The target is an ArnR1-like winged helix-turn-helix domain-containing protein from Thermoprotei.

Target sequence: MNPREKLLAMLKAMVDRLVSPSDVIASTGLPRYEVLAAFHVFEALGIVKRVYSRGNYRLYQLTEEGVKLLKALEKKGDIKIDVEEVSIEAQEGEATISVEA

Starting antibody Fv, with heavy (H:) and light (L:) chains each numbered sequentially: VH: QVQLQESGPGLVKPSETLSLTCTVSGYDSISLYSWGWIRQPPGKGLEWIGSILYDRKTYYNPSLKTRVTISVDTSKNQFSLKLSSVTAADTAVYYCARILRHYIPSSGITVLIIMIWGQGTMVTVSS VL: QSALTQPPSASGSPGQSVTISCTGTSSDIGKFDGVSWYQQHPGKAPKLMIYEVSIRNSGVPDRFSGSKSGNTASLTVSGLQAEDEADYYCSSTDSSYNVVFGGGTKLTVL

Folding the sequences together gives this model.
């Protein structure tokens, strides 16, 4: 399974679910270390959000950006990721990710 | 900031079909999500009517199954309820809902959690 | 008759704790690990308070807690406040994906 196929499989396992990384490991059959590392990236990029954490039990939900990435990965061709900084008048900047197929 | 809003006639005659639409805002598309309908007769408890899951399989309350149809119109970001052959017993507040599937490792089952409720719309069945 | 049984009412004074029970009467509800709790104020839509027995939904105060023992789930409201006066419903899902609600418990703050 190539990296794009692995990424797609992980995102599909999260569609319309609350999931732990262990659930994704079980449903995809991917190596544990790859799934755990991917979740760090997913959370950092806003592809998933963590909705619960207690010890090692963590539940995540795919975000709207995660759904956009899933749809883009299902299409043929290259993906463009545009990154822009969103300024908020109240003191904080926020980066957003746009995905185009 | 996802919002669900029920719409449809507030009065339906006996033996006719109750038809409600839920308009969803806050998502770009509703195609990958699961949806449901719940009702509550005046002064009584909650009753699940049915669900349409992300894969478009439907699950209906056995007591209503022969009379219920739930469908999704992704082009309008809407889903709907049709309940045929209504009687006074179908008078209730009807809620549309966003449903989330949750796998429970300790029991190995999946449950449906009602994450977001619409505001509710009263439907009265009267002649 | 629901496969989930709740007392019809419960009451407590401000600052006290109240526990509402939800007992499974059908083996098809599983081991009761998937119970959720909904709060409904009069004239309002219900809202999700707790799922998977004890996990609080976002924005739910920590004075709301859930637990289970055997086939009975419990919602505990500690430090009872006037706004906690509402109807409370437990819910779960059977093996055929039927969503089941308890009959509801009216919580009165005295």
């Amino acid at each position: 399974m190539n990296p794009r196929e692995k990424l797609l499989a992980m995102l599909k396992a999260m569609v319309d679910r609350l999931v732990s990384p262990s659930d994704v490991i079980a449903s995809t059959g991917l190596p544990r270390y790859e799934v755990l590392a991917a979740f760090h990236v997913f959370e950092a990029l806003g592809i998933v959000k963590r909705v619960y954490s207690r010890g090692n039990y963590r539940l995540y939900q795919l975000t709207e950006e995660g759904v956009k990435l899933l749809k883009a990965l299902e299409k043929k061709g290259d993906i463009k990721i545009d990154v822009e900084e969103v300024s908020i008048e109240a003191q904080e900047g926020e980066a957003t990710i746009s995905v185009e197929a | 900031q996802v919002q669900l809003q029920e719409s449809g006639p507030g009065l339906v005659k006996p033996s006719e079909t109750l038809s409600l639409t839920c308009t969803v805002s806050g998502y770009d598309s509703i195609s990958l999500y699961s949806w449901g309908w719940i009702r509550q007769p005046p002064g009584k408890g909650l009753e699940w009517i049915g669900s349409i899951l992300y894969d478009r399989k439907t699950y209906y309350n056995p007591s209503l199954k022969t009379r219920v149809t739930i469908s999704v119109d992704t082009s309008k970001n809407q889903f709907s309820l049709k309940l045929s052959s209504v009687t006074a017993a179908d008078t209730a507040v009807y809620y549309c809902a966003r449903i989330l599937r949750h796998y429970i490792p300790s029991s190995g089952i999946t449950v449906l959690i009602i994450m977001i409720w619409g505001q509710g719309t009263m439907v009265t069945v009267s002649s | 008759q629901s496969a989930l049984t709740q007392p019809p009412s419960a009451s407590g004074s401000p600052g006290q704790s109240v526990t509402i029970s939800c007992t499974g009467t059908s083996s098809d509800i599983g081991k009761f690990d998937g119970v959720s709790w909904y709060q409904q104020h009069p004239g309002k839509a219900p809202k999700l308070m707790i799922y998977e027995v004890s996990i609080r939904n976002s924005g739910v105060p920590d004075r709301f807690s859930g637990s289970k023992s055997g086939n009975t789930a419990s919602l505990t409201v500690s430090g009872l406040q006037a706004e906690d006066e509402a109807d409370y419903y437990c819910s779960s899902t059977d093996s055929s994906y039927n969503v089941v609600f308890g009959g509801g418990t009216k919580l009165t703050v005295l």

All structures and effects come from computational prediction, and none has been confirmed by experiment.

The first design puts isoleucine in place of H:Tyr54 and leucine in place of L:Tyr51, and it scores far below the incumbent, which is the starting antibody. H:Tyr54, in CDR-H2, rests against the target's Val15 and Asp16, while L:Tyr51, in the framework, lies against its Leu18. With both rings replaced by aliphatic side chains, no reliable pose emerges, and either swap could be responsible.

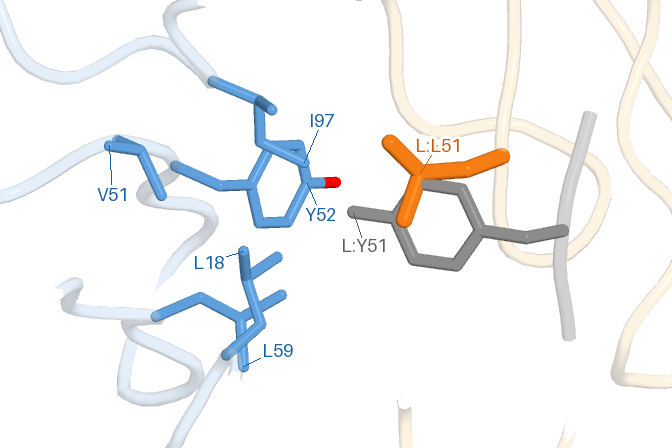
Leucine in place of L:Tyr51 near target Leu18, Val51, Tyr52 and Leu59, with the old side chain gray, the new one orange and target residues blue. These views use one predicted model apiece and draw its polar contacts as dashes; the text goes by what most predictions agree on, which may be fewer bonds.

Arginine in place of H:Tyr54, on its own, is predicted to destabilize the complex severely. A positive charge might seem to suit the target's Asp16, but H:Arg98 and H:Arg101 already form salt bridges with it. The new pose is uncertain, though a flexible, charged chain is plausibly a poor substitute for a flat ring against Val15.

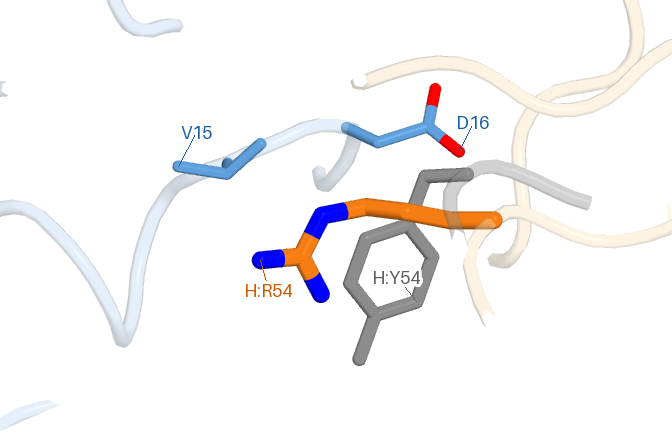
Arginine in place of H:Tyr54, with target Val15 and Asp16.

With tryptophan in place of H:His102, predicted affinity falls sharply. This CDR-H3 histidine nestles against the target's Leu18 and Leu59. Tryptophan offers those leucines more hydrophobic surface, yet the antibody finds no convincing placement, perhaps because the larger ring does not fit.

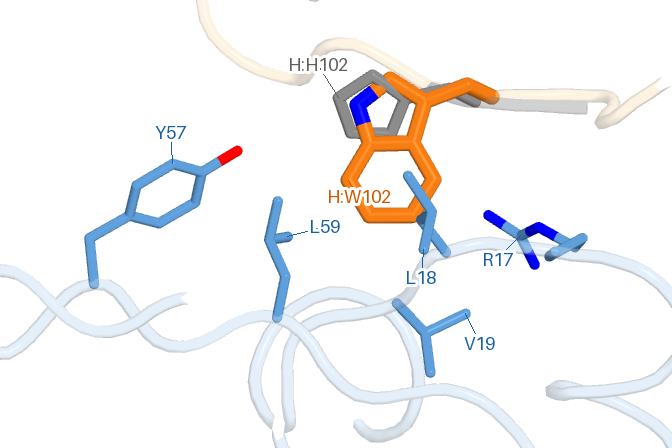
Tryptophan in place of H:His102, overlaid on the incumbent's pose, with target Arg17, Leu18, Tyr57 and Leu59.

Asparagine in place of H:Arg101 is computed to be highly unfavorable. Besides its salt bridge to the target's Asp16, this CDR-H3 arginine hydrogen-bonds to the backbone of Val15, lies along Arg17 despite their like charges, and pairs backbone to backbone with Asp16 and Leu18. Asparagine could in principle keep the backbone pairing, so the lack of a dependable pose suggests that arginine's reach and charge matter.

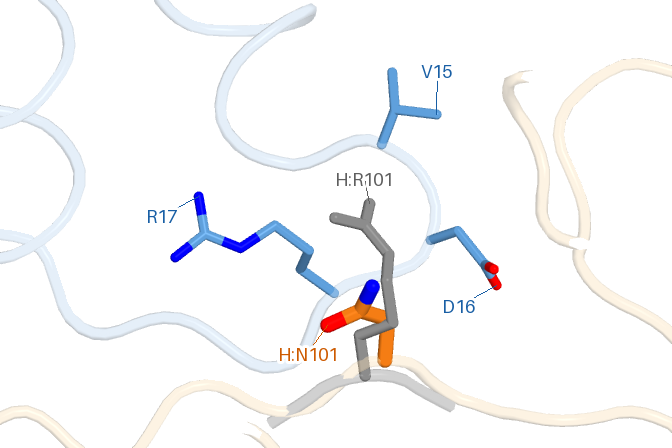
Asparagine in place of H:Arg101, with target Val15, Asp16 and Arg17.

A design with serine in place of H:Tyr54 scores below the incumbent, though by less than the arginine version. Serine only grazes the target's Asp16 and leaves Val15 uncovered. H:Arg101 also loses its hydrogen bond to the Val15 backbone, and H:Asp28 no longer sits close to the like-charged Glu64. The tyrosine ring may therefore both cover the target loop and steady neighboring contacts.

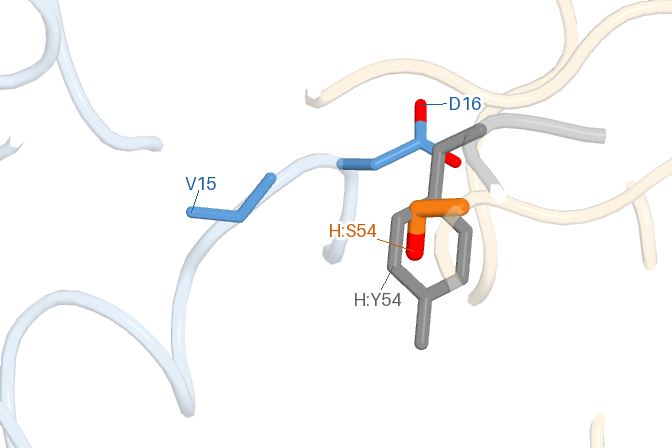
Serine in place of H:Tyr54, with target Val15 and Asp16.

Aspartate in place of L:Tyr51 is predicted to impair binding greatly. The ring that lay against the target's Leu18 gives way to a short, charged side chain, and the docking becomes unreliable. Losing that cover and placing a carboxylate beside a leucine are both likely costs.

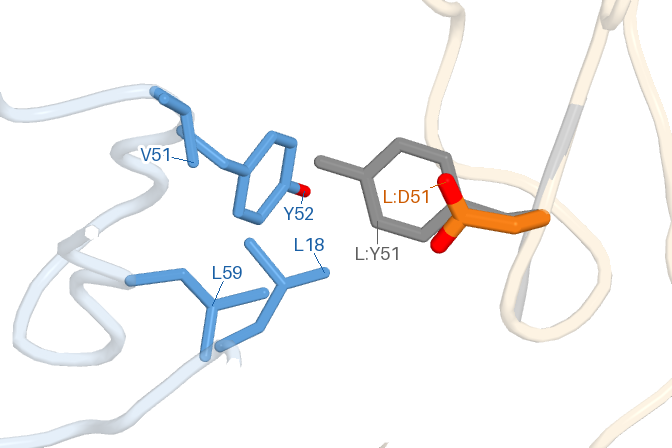
Aspartate in place of L:Tyr51, overlaid on the incumbent's pose, with target Leu18, Val51, Tyr52 and Leu59.

Valine in place of H:Ser34, together with leucine in place of L:Ile55, brings a steep fall in predicted affinity. H:Ser34, in CDR-H1, hydrogen-bonds to the target's Asp16 through both backbone and hydroxyl, and valine has no hydroxyl to offer. L:Ile55, in CDR-L2, leans on the target's Tyr52, where leucine would present a different shape. No clear pose results, and the two effects cannot be separated.

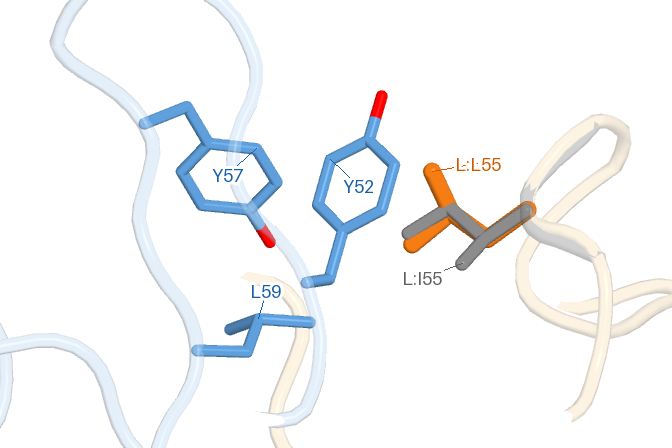
Leucine in place of L:Ile55, overlaid on the incumbent's pose, with target Tyr52, Tyr57 and Leu59.

Glycine in place of H:His102 scores far below the incumbent. It leaves no side chain to meet the target's Leu18 and Leu59, may loosen CDR-H3, and yields no trustworthy pose. Since tryptophan also fares badly, the position seems to favor something near histidine's size.

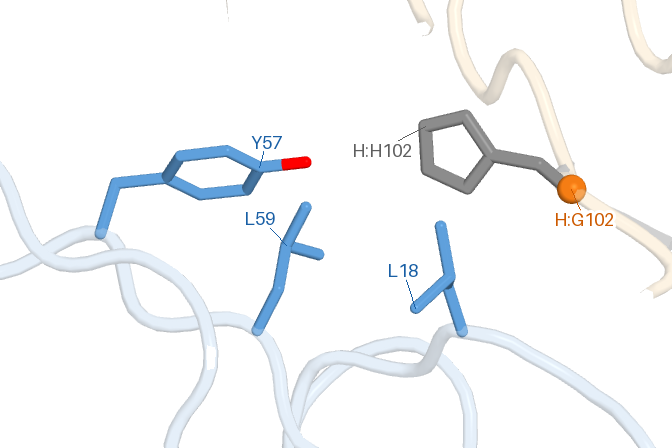
Glycine in place of H:His102, with target Leu18, Tyr57 and Leu59.

Lysine in place of H:Pro105 leaves predicted affinity essentially unchanged, and the incumbent stays. The CDR-H3 proline only brushes the target's Asp23 and Tyr57, and lysine makes no lasting contact, even with an acid nearby. This position appears to be peripheral.

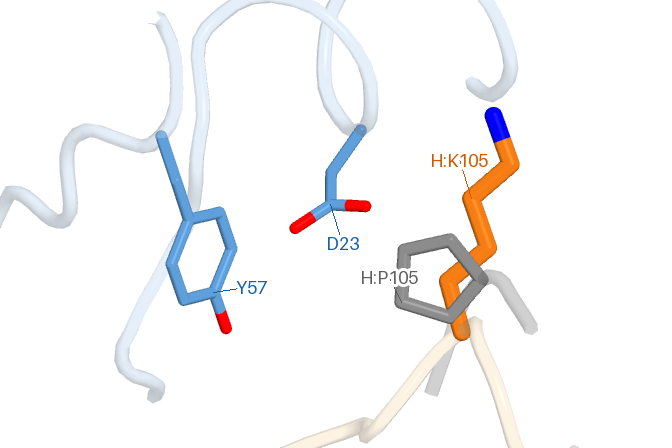
Lysine in place of H:Pro105, with target Asp23 and Tyr57.

The next design has threonine in place of H:Tyr33 and methionine in place of L:Ile55, and is predicted to destabilize the complex strongly. H:Tyr33, in CDR-H1, hydrogen-bonds to Glu64 on a target helix, a distance threonine may be too short to span. Methionine puts a more flexible chain where isoleucine meets the target's Tyr52. The pose is unresolved, and neither swap can be singled out.

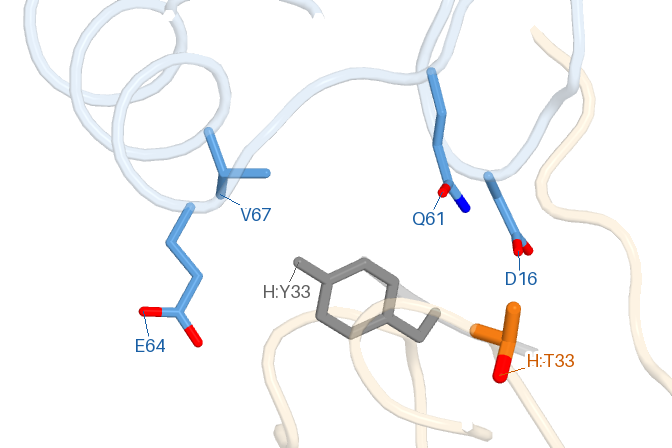
Threonine in place of H:Tyr33, with target Asp16, Gln61, Glu64 and Val67.

Pairing threonine in place of H:Tyr33 with phenylalanine in place of H:Tyr54 is computed to be very unfavorable. Phenylalanine retains a ring that could cover the target's Val15 and Asp16, while threonine again puts the Glu64 hydrogen bond at risk. Suspicion falls on the threonine, but it is never tested alone, and without a credible pose a role for the H:Tyr54 hydroxyl remains possible.

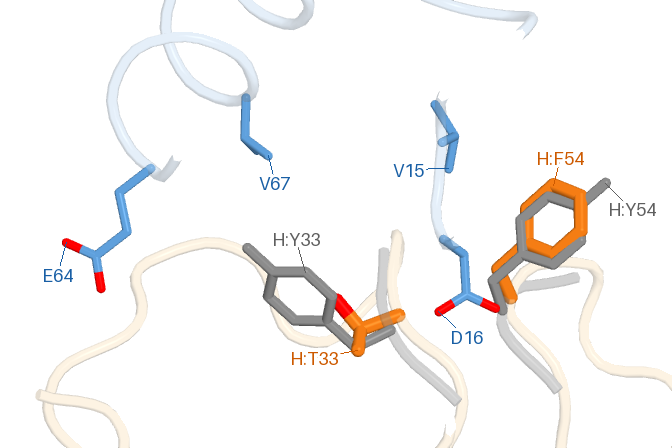
Phenylalanine in place of H:Tyr54 and threonine in place of H:Tyr33, with target Val15, Asp16, Glu64 and Val67.

Asparagine in place of H:Ser29 is predicted to impair binding, and the pose becomes uncertain. This CDR-H1 serine makes only glancing contact with the target's Lys71, too little to explain the result.

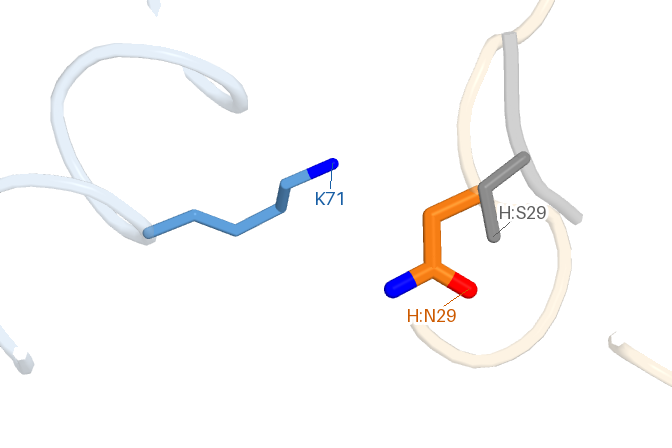
Asparagine in place of H:Ser29, with target Lys71.

With serine in place of H:Asp28 and tyrosine in place of H:Leu32, both in CDR-H1, predicted affinity rises, and this design becomes the incumbent. The aspartate forms a salt bridge with the target's Lys68 but sits near the like-charged Glu64. Serine gives up both and hydrogen-bonds to Glu64 through backbone and side chain.

The leucine touches only the target's Lys71, whereas tyrosine spreads across Val15, Val67, Leu70, Lys71 and Glu74 and hydrogen-bonds to Glu74. H:Tyr27 loses its contact with Glu64. Relief of charge repulsion and broader packing are both plausible contributions, but their shares are unknown.

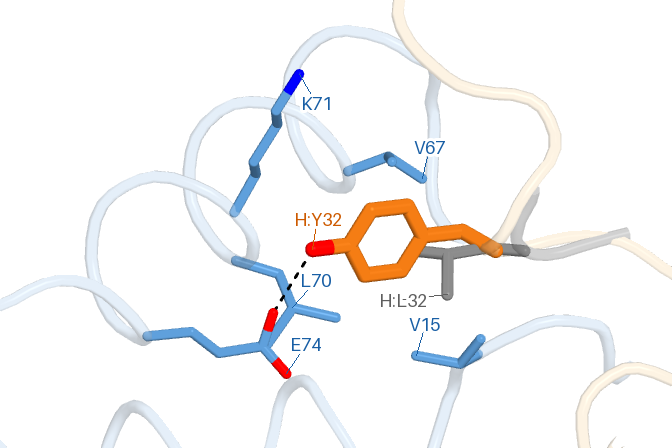
Tyrosine in place of H:Leu32, with target Val15, Val67, Leu70, Lys71 and Glu74.

Lysine in place of H:Tyr33, combined with tryptophan in place of L:Ile55, scores far below the new incumbent. H:Tyr33 now rests on the target's Val67 as well as bonding to Glu64. Lysine could pair with the acid but lacks the ring, and tryptophan may crowd the target's Tyr52. No dependable pose is available to distinguish these possibilities.

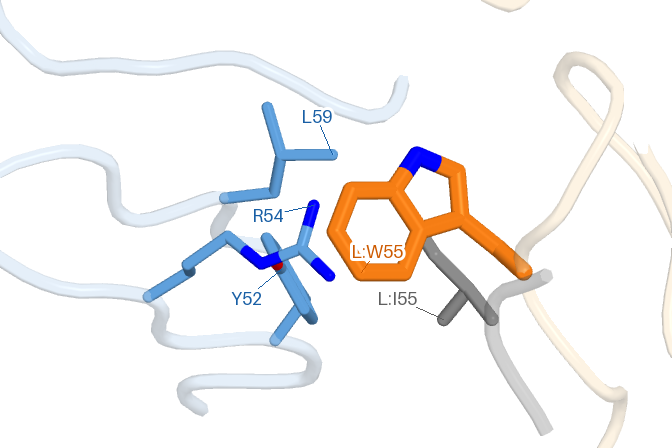
Tryptophan in place of L:Ile55, with target Tyr52, Arg54 and Leu59.

Serine in place of L:Gly34, added to the incumbent, is predicted to improve binding and is kept. Neither residue at this CDR-L1 position makes steady contact with the target, so the effect is presumably indirect, perhaps through the shape of adjacent loops. H:Arg101 gains a hydrogen bond to the target's Asp16 backbone, L:Glu52 trades its hydrogen bond and packing with Tyr57 for contact with Leu18, and H:His102 loses touch with Leu59.

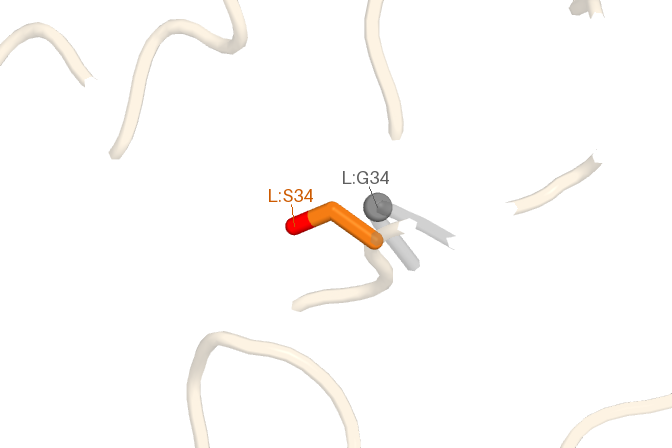
Serine in place of L:Gly34, with no target residue close enough to be drawn.

This last design is the best overall, carrying H:Ser28, H:Tyr32 and L:Ser34. It scores far above the starting antibody, although its predicted interface is only moderately confident.

Final sequence: VH: QVQLQESGPGLVKPSETLSLTCTVSGYSSISYYSWGWIRQPPGKGLEWIGSILYDRKTYYNPSLKTRVTISVDTSKNQFSLKLSSVTAADTAVYYCARILRHYIPSSGITVLIIMIWGQGTMVTVSS VL: QSALTQPPSASGSPGQSVTISCTGTSSDIGKFDSVSWYQQHPGKAPKLMIYEVSIRNSGVPDRFSGSKSGNTASLTVSGLQAEDEADYYCSSTDSSYNVVFGGGTKLTVL

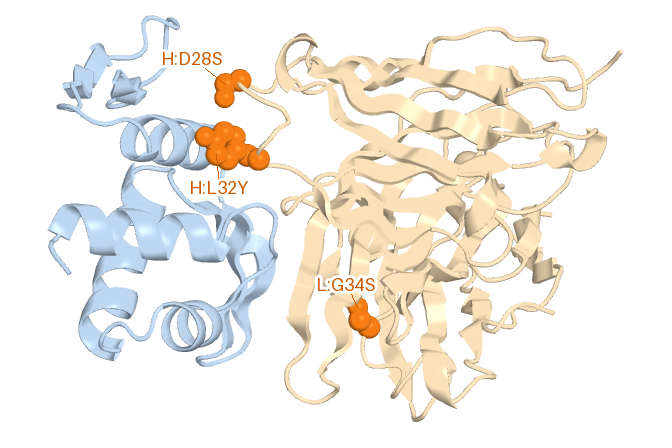
The final complex, with the target pale blue, the antibody pale orange and side chains that differ from the start as orange spheres.

The predictions favor a binder anchored on the target loop from Val15 to Leu18. Asp16 is met by the long, positive H:Arg101 and the small hydroxyl of H:Ser34, with H:Leu100 lying along the loop. Tyrosines at H:54 and L:51 cover Val15 and Leu18, and a medium-sized ring at H:102 also meets Leu18.

On the target helix from Glu64 to Glu74, the favored arrangement offers Glu64 neutral hydrogen-bond donors, H:Ser28 and H:Tyr33, while H:Tyr32 covers the nonpolar patch and reaches Glu74. L:Ile55 stays against the target's Tyr52, though it and H:Tyr33 are only ever changed alongside other swaps. Away from the interface, serine is preferred to glycine at L:34.

The predictions argue against shortening H:Arg101, putting arginine or serine at H:54, an acid at L:51, tryptophan or glycine at H:102, or asparagine at H:29.